# Designing a nanobody against a Frankia FHA domain-containing protein

The target, an FHA domain-containing protein from Frankia (possibly just one domain): MRTRSWAAEVAPDRAYFDRGDDGSAVFPANAASRLIPLTGARSLIGRRSRSLSISPRIDLSLDPEDTGVSRSHAVLDHPPGGPLTVTDLGSSNGTRLGDDLKLLVKGVAVELADGDRLYLGSWTRITFHAR

The starting binder, a nanobody: QVQLVESGGGLVQPGRSLRLSCAASGYISDYVELAWYRQAPGKQRELVASIFEGDITIYADSVKGRFTISRDNGKNTVYLQMNSLKPEDTAVYYCNVGLGDYWGQGTQVTVSS

Structure prediction before any mutation:
């Protein structure tokens, strides 16, 4: 297996927001997508917490903040020569994979392929790109 | 800056157990992630086990079912219980906290008949 280079595209997703929303959350209509290179072997998905010394690589506390995302929501692992995997860390609202929004089992690593999408929080979609 | 000191390594026969300890100079509860890595001669350092807040654990496939990571926040210590040891487990084992920010000096584990 050859070593791949990965990036994460973070964007609000209207369809995901609409399927999970009972009317209490607000969709961030003006938010731009972000492309975040995954340059290390491990990247945290979450929200910044100074008290826990948490500075996630994929930080959903940036404007606009998705408060449906946990501080330590999920972790991405990419060992040398290995696949990219995601593990839900016991998030409050879960981590969902693909268009059918399959809920990941907490603590169980799931391999990601080029173009796979995660959905988390109230409106966040993360799309993974291999090079 | 936290300092980490590993102990518990040694030479053991295949099938035996060892328990590694990592003593921290600061509060391990301040970190979202605590981990053990290992590096065999000529190989890249690889994740062995990690434990996150809420006690969610992640293990390398090669050690699942044999190794257990744990922590004692009161003693500021991270543990790795290594059962059913195999020659391929031979490596220097490193304690890590802070998602790669702080590393110990390592402790040698050698599994040989």
């Amino acid at each position: 297996m050859r070593t791949r280079s990965w990036a994460a595209e973070v964007a609000p997703d209207r369809a995901y927001f609409d399927r999970g929303d009972d009317g209490s959350a607000v969709f961030p209509a003006n938010a731009a997508s972000r492309l975040i290179p995954l340059t290390g072997a491990r990247s945290l998905i979450g929200r910044r917490s100074r008290s826990l010394s948490i500075s996630p690589r994929i930080d959903l506390s940036l404007d606009p903040e998705d408060t449906g995302v946990s501080r330590s929501h999920a972790v991405l692992d990419h060992p040398p020569g290995g696949p990219l995997t995601v593990t839900d860390l016991g998030s409050s609202n879960g981590t969902r994979l693909g268009d059918d929004l399959k809920l990941l089992v907490k603590g169980v690593a799931v391999e990601l392929a080029d173009g796979d999408r995660l959905y988390l929080g109230s409106w966040t979609r993360i799309t993974f790109h291999a090079r | 800056q936290v300092q980490l000191v590993e102990s518990g390594g040694g030479l053991v026969q295949p099938g035996r157990s060892l328990r590694l300890s990592c003593a921290a100079s600061g509060y391990i509860s301040d970190y979202v992630e605590l981990a053990w890595y290992r590096q065999a001669p000529g190989k890249q350092r690889e994740l062995v086990a990690s434990i996150f807040e809420g006690d969610i654990t992640i293990y390398a496939d090669s050690v699942k079912g044999r190794f257990t990571i744990s922590r004692d926040n009161g003693k500021n210590t991270v543990y790795l219980q290594m059962n059913s040891l195999k020659p391929e487990d031979t490596a220097v084992y490193y304690c890590n906290v802070g998602l790669g920010d702080y590393w110990g000096q390592g402790t040698q584990v050698t599994v040989s008949s």

Numbering is sequential along each chain and follows no antibody scheme. The target site includes strand residues R42, L44, V75 and T87, and loop residues L52, S53, I54, S72 and L89. The nanobody meets it with all three binding loops, CDR1 to CDR3, and part of its framework. Every structure and change in binding here is predicted, not measured.

## Candidate 1

Problem: Is the E53L/I56N variant predicted to bind worse than the starting design, our current lead?

Solution: Yes, far worse. In the lead's CDR2, E53 hydrogen-bonds to target S72, and I56 rests against target L89, K106 and G107. Leucine's side chain cannot make that bond, and asparagine offers less nonpolar surface. Either loss could matter, but the variant has no reliable pose to inspect.

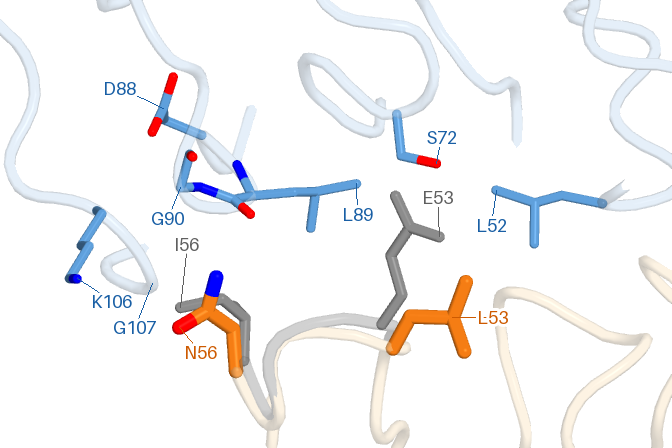
E53L/I56N laid onto the earlier pose near target S72, L89 and K106, with old side chains gray, new ones orange and target residues blue. Throughout, dashed lines are the polar contacts of just the one model drawn; some don't hold up in repeat predictions, and the text doesn't count them.

## Candidate 2

Problem: Is S50E/F52D/L99Q expected to be a stronger binder than the current lead?

Solution: No, much weaker. Binder S50 hydrogen-bonds to target R42, F52 lies against R42, V75 and L89, and L99 meets R42 and L44. Acids might seem good partners for arginine, but two hydrophobic side chains disappear, which may explain why no convincing complex emerges.

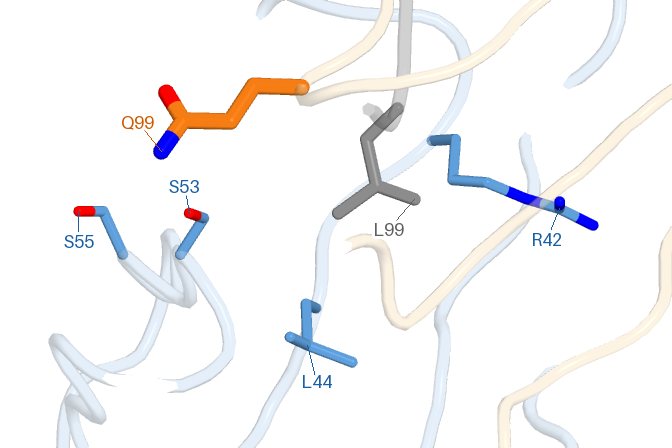
L99Q laid onto the earlier pose, near target R42 and L44.

## Candidate 3

Problem: Weaker or stronger in prediction: the binder with F52M?

Solution: Far weaker, with no dependable pose. Methionine keeps this CDR2 position hydrophobic but exchanges a flat ring for a flexible chain. The patch formed by target R42, V75 and L89 apparently needs a particular shape as well as a nonpolar partner.

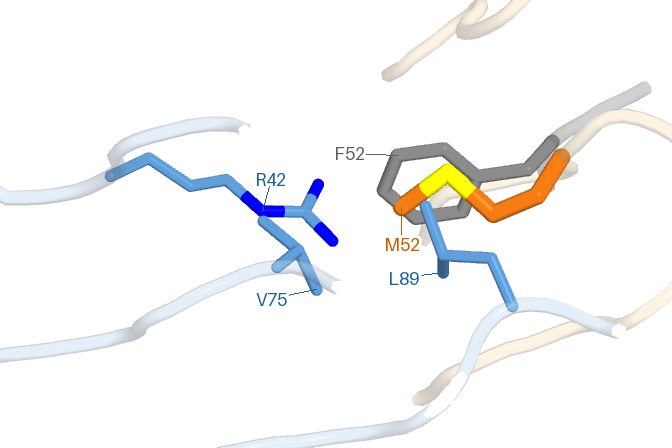
F52M with target R42, V75 and L89.

## Candidate 4

Problem: Does E53I/G54N/D55G bind worse than the current lead when modelled?

Solution: Yes, much worse. Binder E53 gives up the group that bonds to target S72, while G54 and D55 have no stable contacts to lose. Moving a glycine could also reshape CDR2, though the variant's placement is too uncertain to tell.

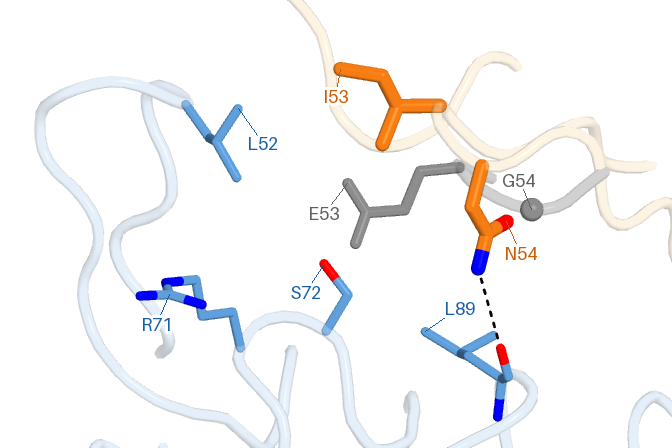
E53I/G54N with target L52, S72 and L89.

## Candidate 5

Problem: Is S29R/F52Y/L99E a stronger predicted binder than the current lead?

Solution: No, far weaker. Binder S29, in CDR1, only grazes target L52, whereas F52 and L99 cover the area around target R42. Adding a hydroxyl and a charge there may impose a cost for shedding water, but no trustworthy pose confirms this.

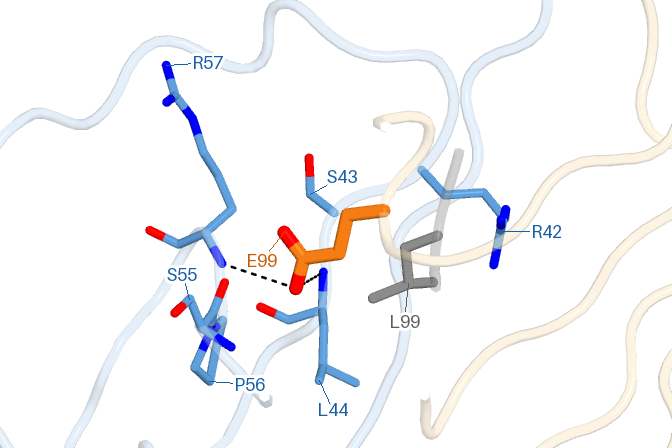
L99E with target R42, S43 and L44.

## Candidate 6

Problem: Should we expect weaker or stronger binding with S50Q/F52D/I58Y?

Solution: Much weaker. These substitutions lengthen the binder's hydrogen-bond partner for target R42, remove the ring beside target V75 and L89, and enlarge the side chain touching target T87. The complex is unresolved, and lost packing and crowding are both plausible causes.

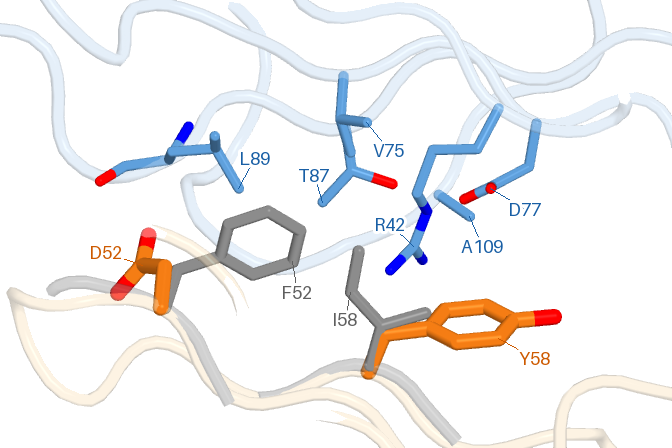
F52D/I58Y laid onto the earlier pose, near target R42, V75, T87 and L89.

## Candidate 7

Problem: Is V32F/S50D/L99F computed to bind worse than the current lead?

Solution: No, it's better, and it becomes the lead. In CDR1, F32 keeps valine's contact with target I54 and adds L44 and S72. Binder D50 forms a salt bridge with target R42 in place of serine's hydrogen bond. In CDR3, F99 reaches target S43 and V75 as well as R42 and L44.

Together these gains seem to outweigh the losses: binder F52 leaves target R42 and V75, and binder E53 loses its bond to target S72.

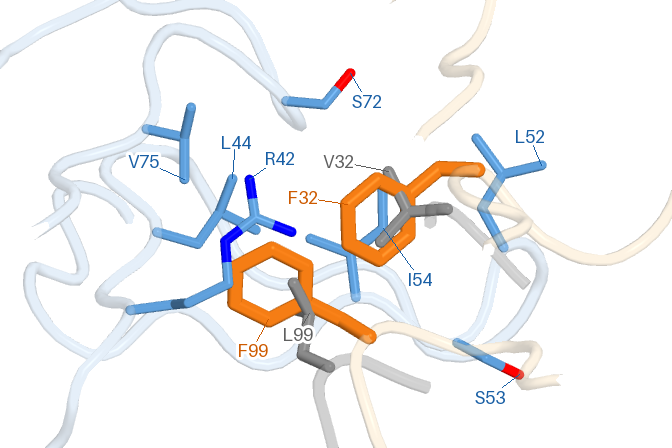
V32F/L99F with target R42, L44, I54, S72 and V75.

## Candidate 8

Problem: Does Y31I/I56M/F99G strengthen predicted binding over the current lead?

Solution: No, it weakens it greatly. In the lead, Y31 touches target S53, I56 meets L89 and K106, and F99 spans R42, S43, L44 and V75. Glycine leaves nothing to cover that last patch, a likely cost, although three substitutions and an uncertain pose prevent firm blame.

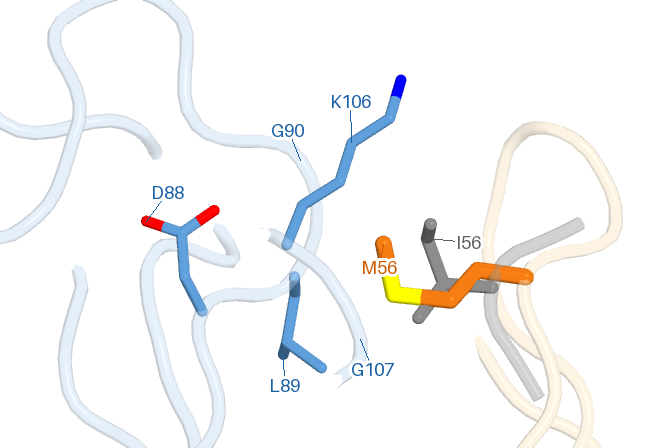
I56M laid onto the earlier pose, near target L89, K106 and G107.

## Candidate 9

Problem: Weaker or stronger, as modelled: the binder with E33F?

Solution: Far weaker, without a credible pose. Binder E33 only brushes target R42 in the current lead, so its contacts do not explain the drop. It does form a salt bridge there in the starting design, suggesting that its charge may still matter.

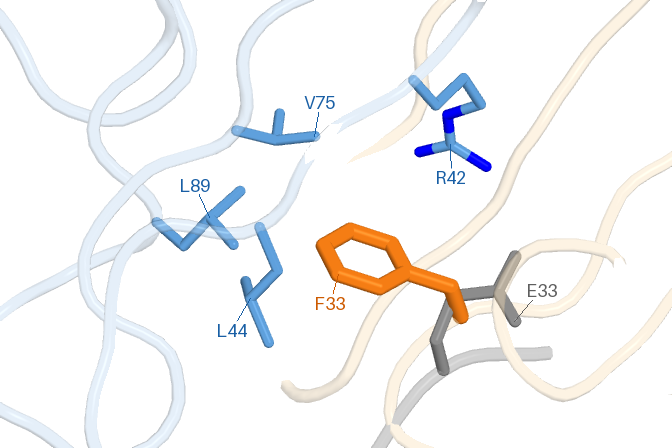
E33F with target R42, L44, V75 and L89.

## Candidate 10

Problem: Is the F99L variant predicted to bind worse than the current lead?

Solution: Yes, worse. Leucine holds on to target R42 but no longer reaches S43, L44 or V75. This reversal isolates one substitution from candidate 7 and supports a contribution from F99 itself, probably because its ring covers more of the strand surface.

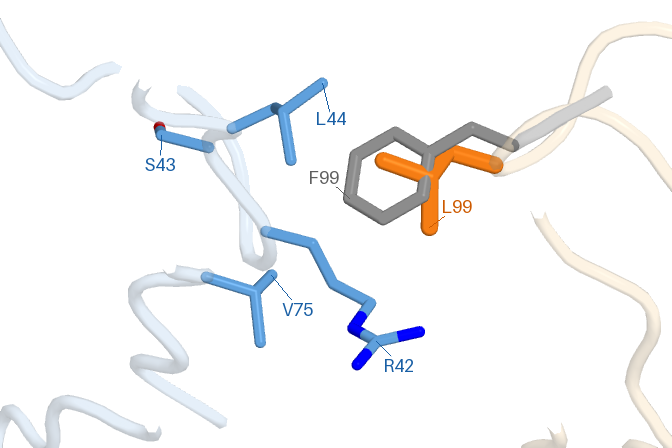
F99L with target R42, S43, L44 and V75.

## Candidate 11

Problem: Is G54T expected to bind more strongly than the current lead?

Solution: Yes, and it is carried forward. Where glycine has no lasting contact, binder T54 hydrogen-bonds to the backbone of target L89 and sits against G90. Threonine's hydroxyl and small size plausibly suit this loop edge.

Elsewhere, binder D30's backbone bonds to target S53, binder F32 and target L52 bond backbone to backbone, and binder E53 meets target L52. F32 loses its contact with target S72.

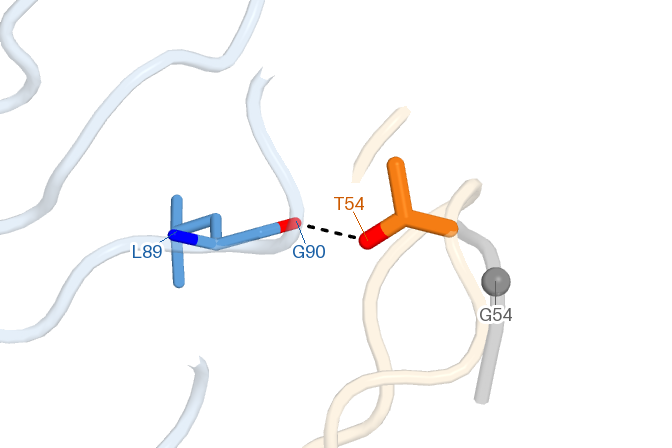
G54T with target L89 and G90.

## Candidate 12

Problem: Is computed binding weaker or stronger with F32L/D50Q/F99M?

Solution: Much weaker. The lead sets F32 against target L44 and I54, pairs D50 with R42, and rests F99 on R42 and V75. The variant loses both rings and the charge, and cannot be placed reliably. Its aliphatic replacements may cover these surfaces less well.

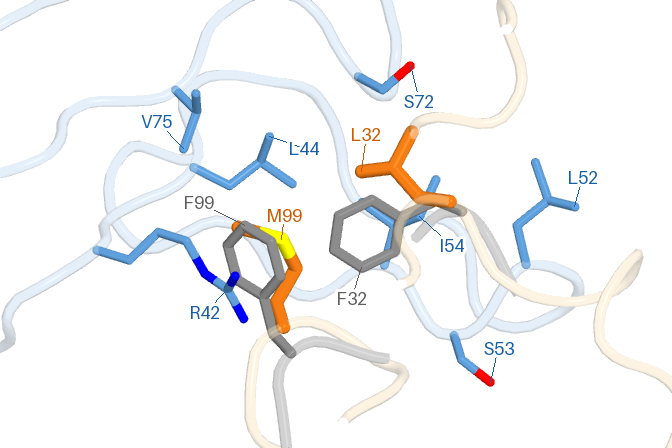
F32L/F99M with target R42, L44, I54 and V75.

## Candidate 13

Problem: Is T54A/F99K a worse predicted binder than the current lead?

Solution: Yes, far worse, with no settled pose. Alanine lacks the hydroxyl that binder T54 offers the backbone of target L89. Lysine replaces a ring with a positive charge near target R42, where repulsion is possible.

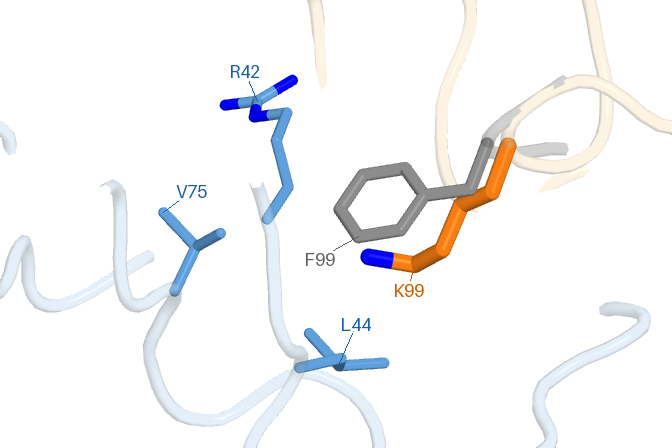
F99K laid onto the earlier pose, near target R42, L44 and V75.

## Candidate 14

Problem: Is Y31H/D50S modelled as a stronger binder than the current lead?

Solution: Yes, far stronger, and it takes over as lead. Binder Y31 rests on target S53, whereas H31 only skims L52 and S53. Restoring binder S50 trades the salt bridge with target R42 for a hydrogen bond.

Those local changes hardly explain the gain. The nanobody may seat itself better overall: framework Q44 and L47 now meet target P80 and R42, respectively, and binder F52 regains target V75. Neither substitution can be credited alone.

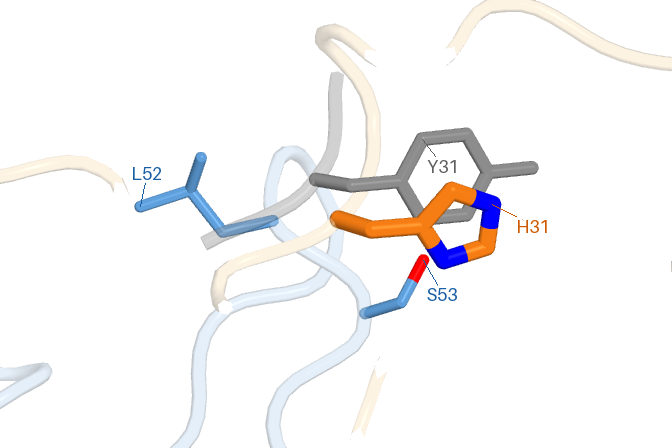
Y31H with target L52 and S53.

## Candidate 15

Problem: Weaker or stronger in prediction: the binder with T54V/I58Y?

Solution: Far weaker. Valine resembles threonine in shape, but its side chain cannot bond to the backbone of target L89. Tyrosine adds bulk where binder I58 meets target T87. Either could be responsible, and the bound arrangement remains uncertain.

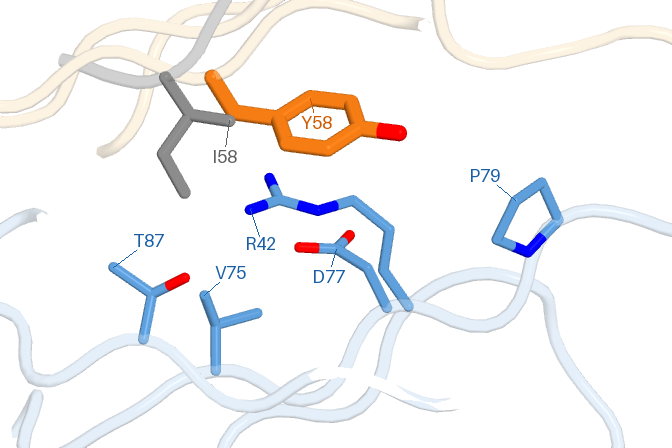
I58Y with target V75, D77 and T87.

## Candidate 16

Problem: Is F52L expected to bind worse than the current lead?

Solution: Yes, much worse. Binder F52 lies against target V75 and L89, and leucine yields no reliable complex. As with methionine, hydrophobicity without the ring appears insufficient.

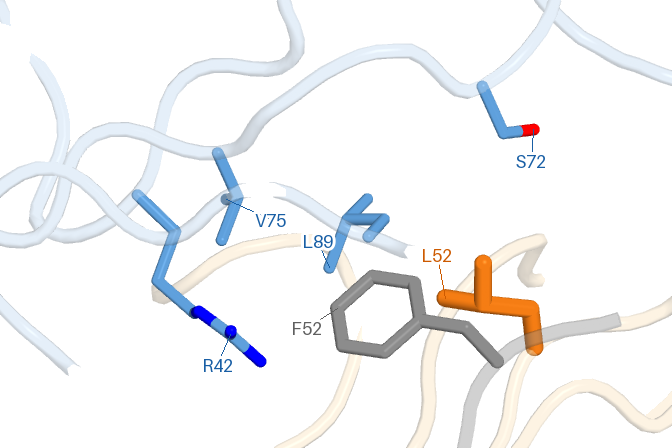
F52L with target R42, V75 and L89.

## What the target wants

The best design is candidate 14, which carries Y31H/V32F/G54T/L99F relative to the start. It is predicted to bind far better than the starting nanobody, with a confidently modelled interface.

Its sequence: QVQLVESGGGLVQPGRSLRLSCAASGYISDHFELAWYRQAPGKQRELVASIFETDITIYADSVKGRFTISRDNGKNTVYLQMNSLKPEDTAVYYCNVGFGDYWGQGTQVTVSS

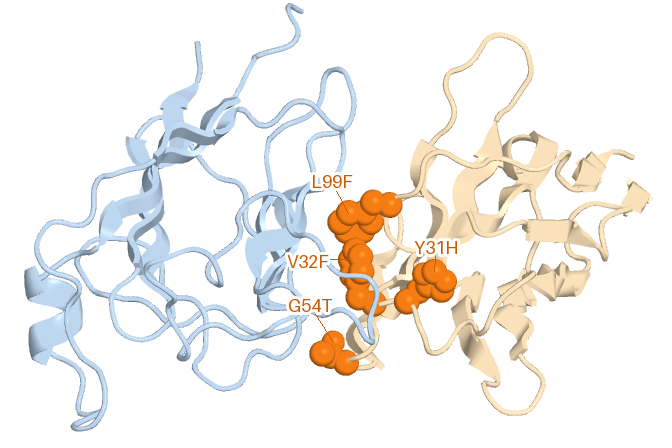
The final complex, with the target pale blue, the binder pale orange and side chains that differ from the start as orange spheres.

The predictions favor phenylalanine over the target's nonpolar patches: binder F52 on V75 and L89, F99 across R42, S43, L44 and V75, and F32 on L44 and I54. Single substitutions support the first two, while F32 is tested only in combination.

Around target R42, they favor a salt bridge from binder E33, a hydrogen bond from the small S50, and packing from framework L47. Along the target's loops, they favor hydrogen bonds from binder T54 to the L89 backbone, from E53 to S72, and from the CDR1 backbone to L52 and S53. Binder I56 and I58 add packing at target L89 and T87, though neither is varied alone.

The predictions argue against replacing the rings at binder positions 52 and 99, or putting phenylalanine at 33. On the weaker evidence of combined substitutions, they also discourage tyrosine at 58 and removing the hydroxyl at 54.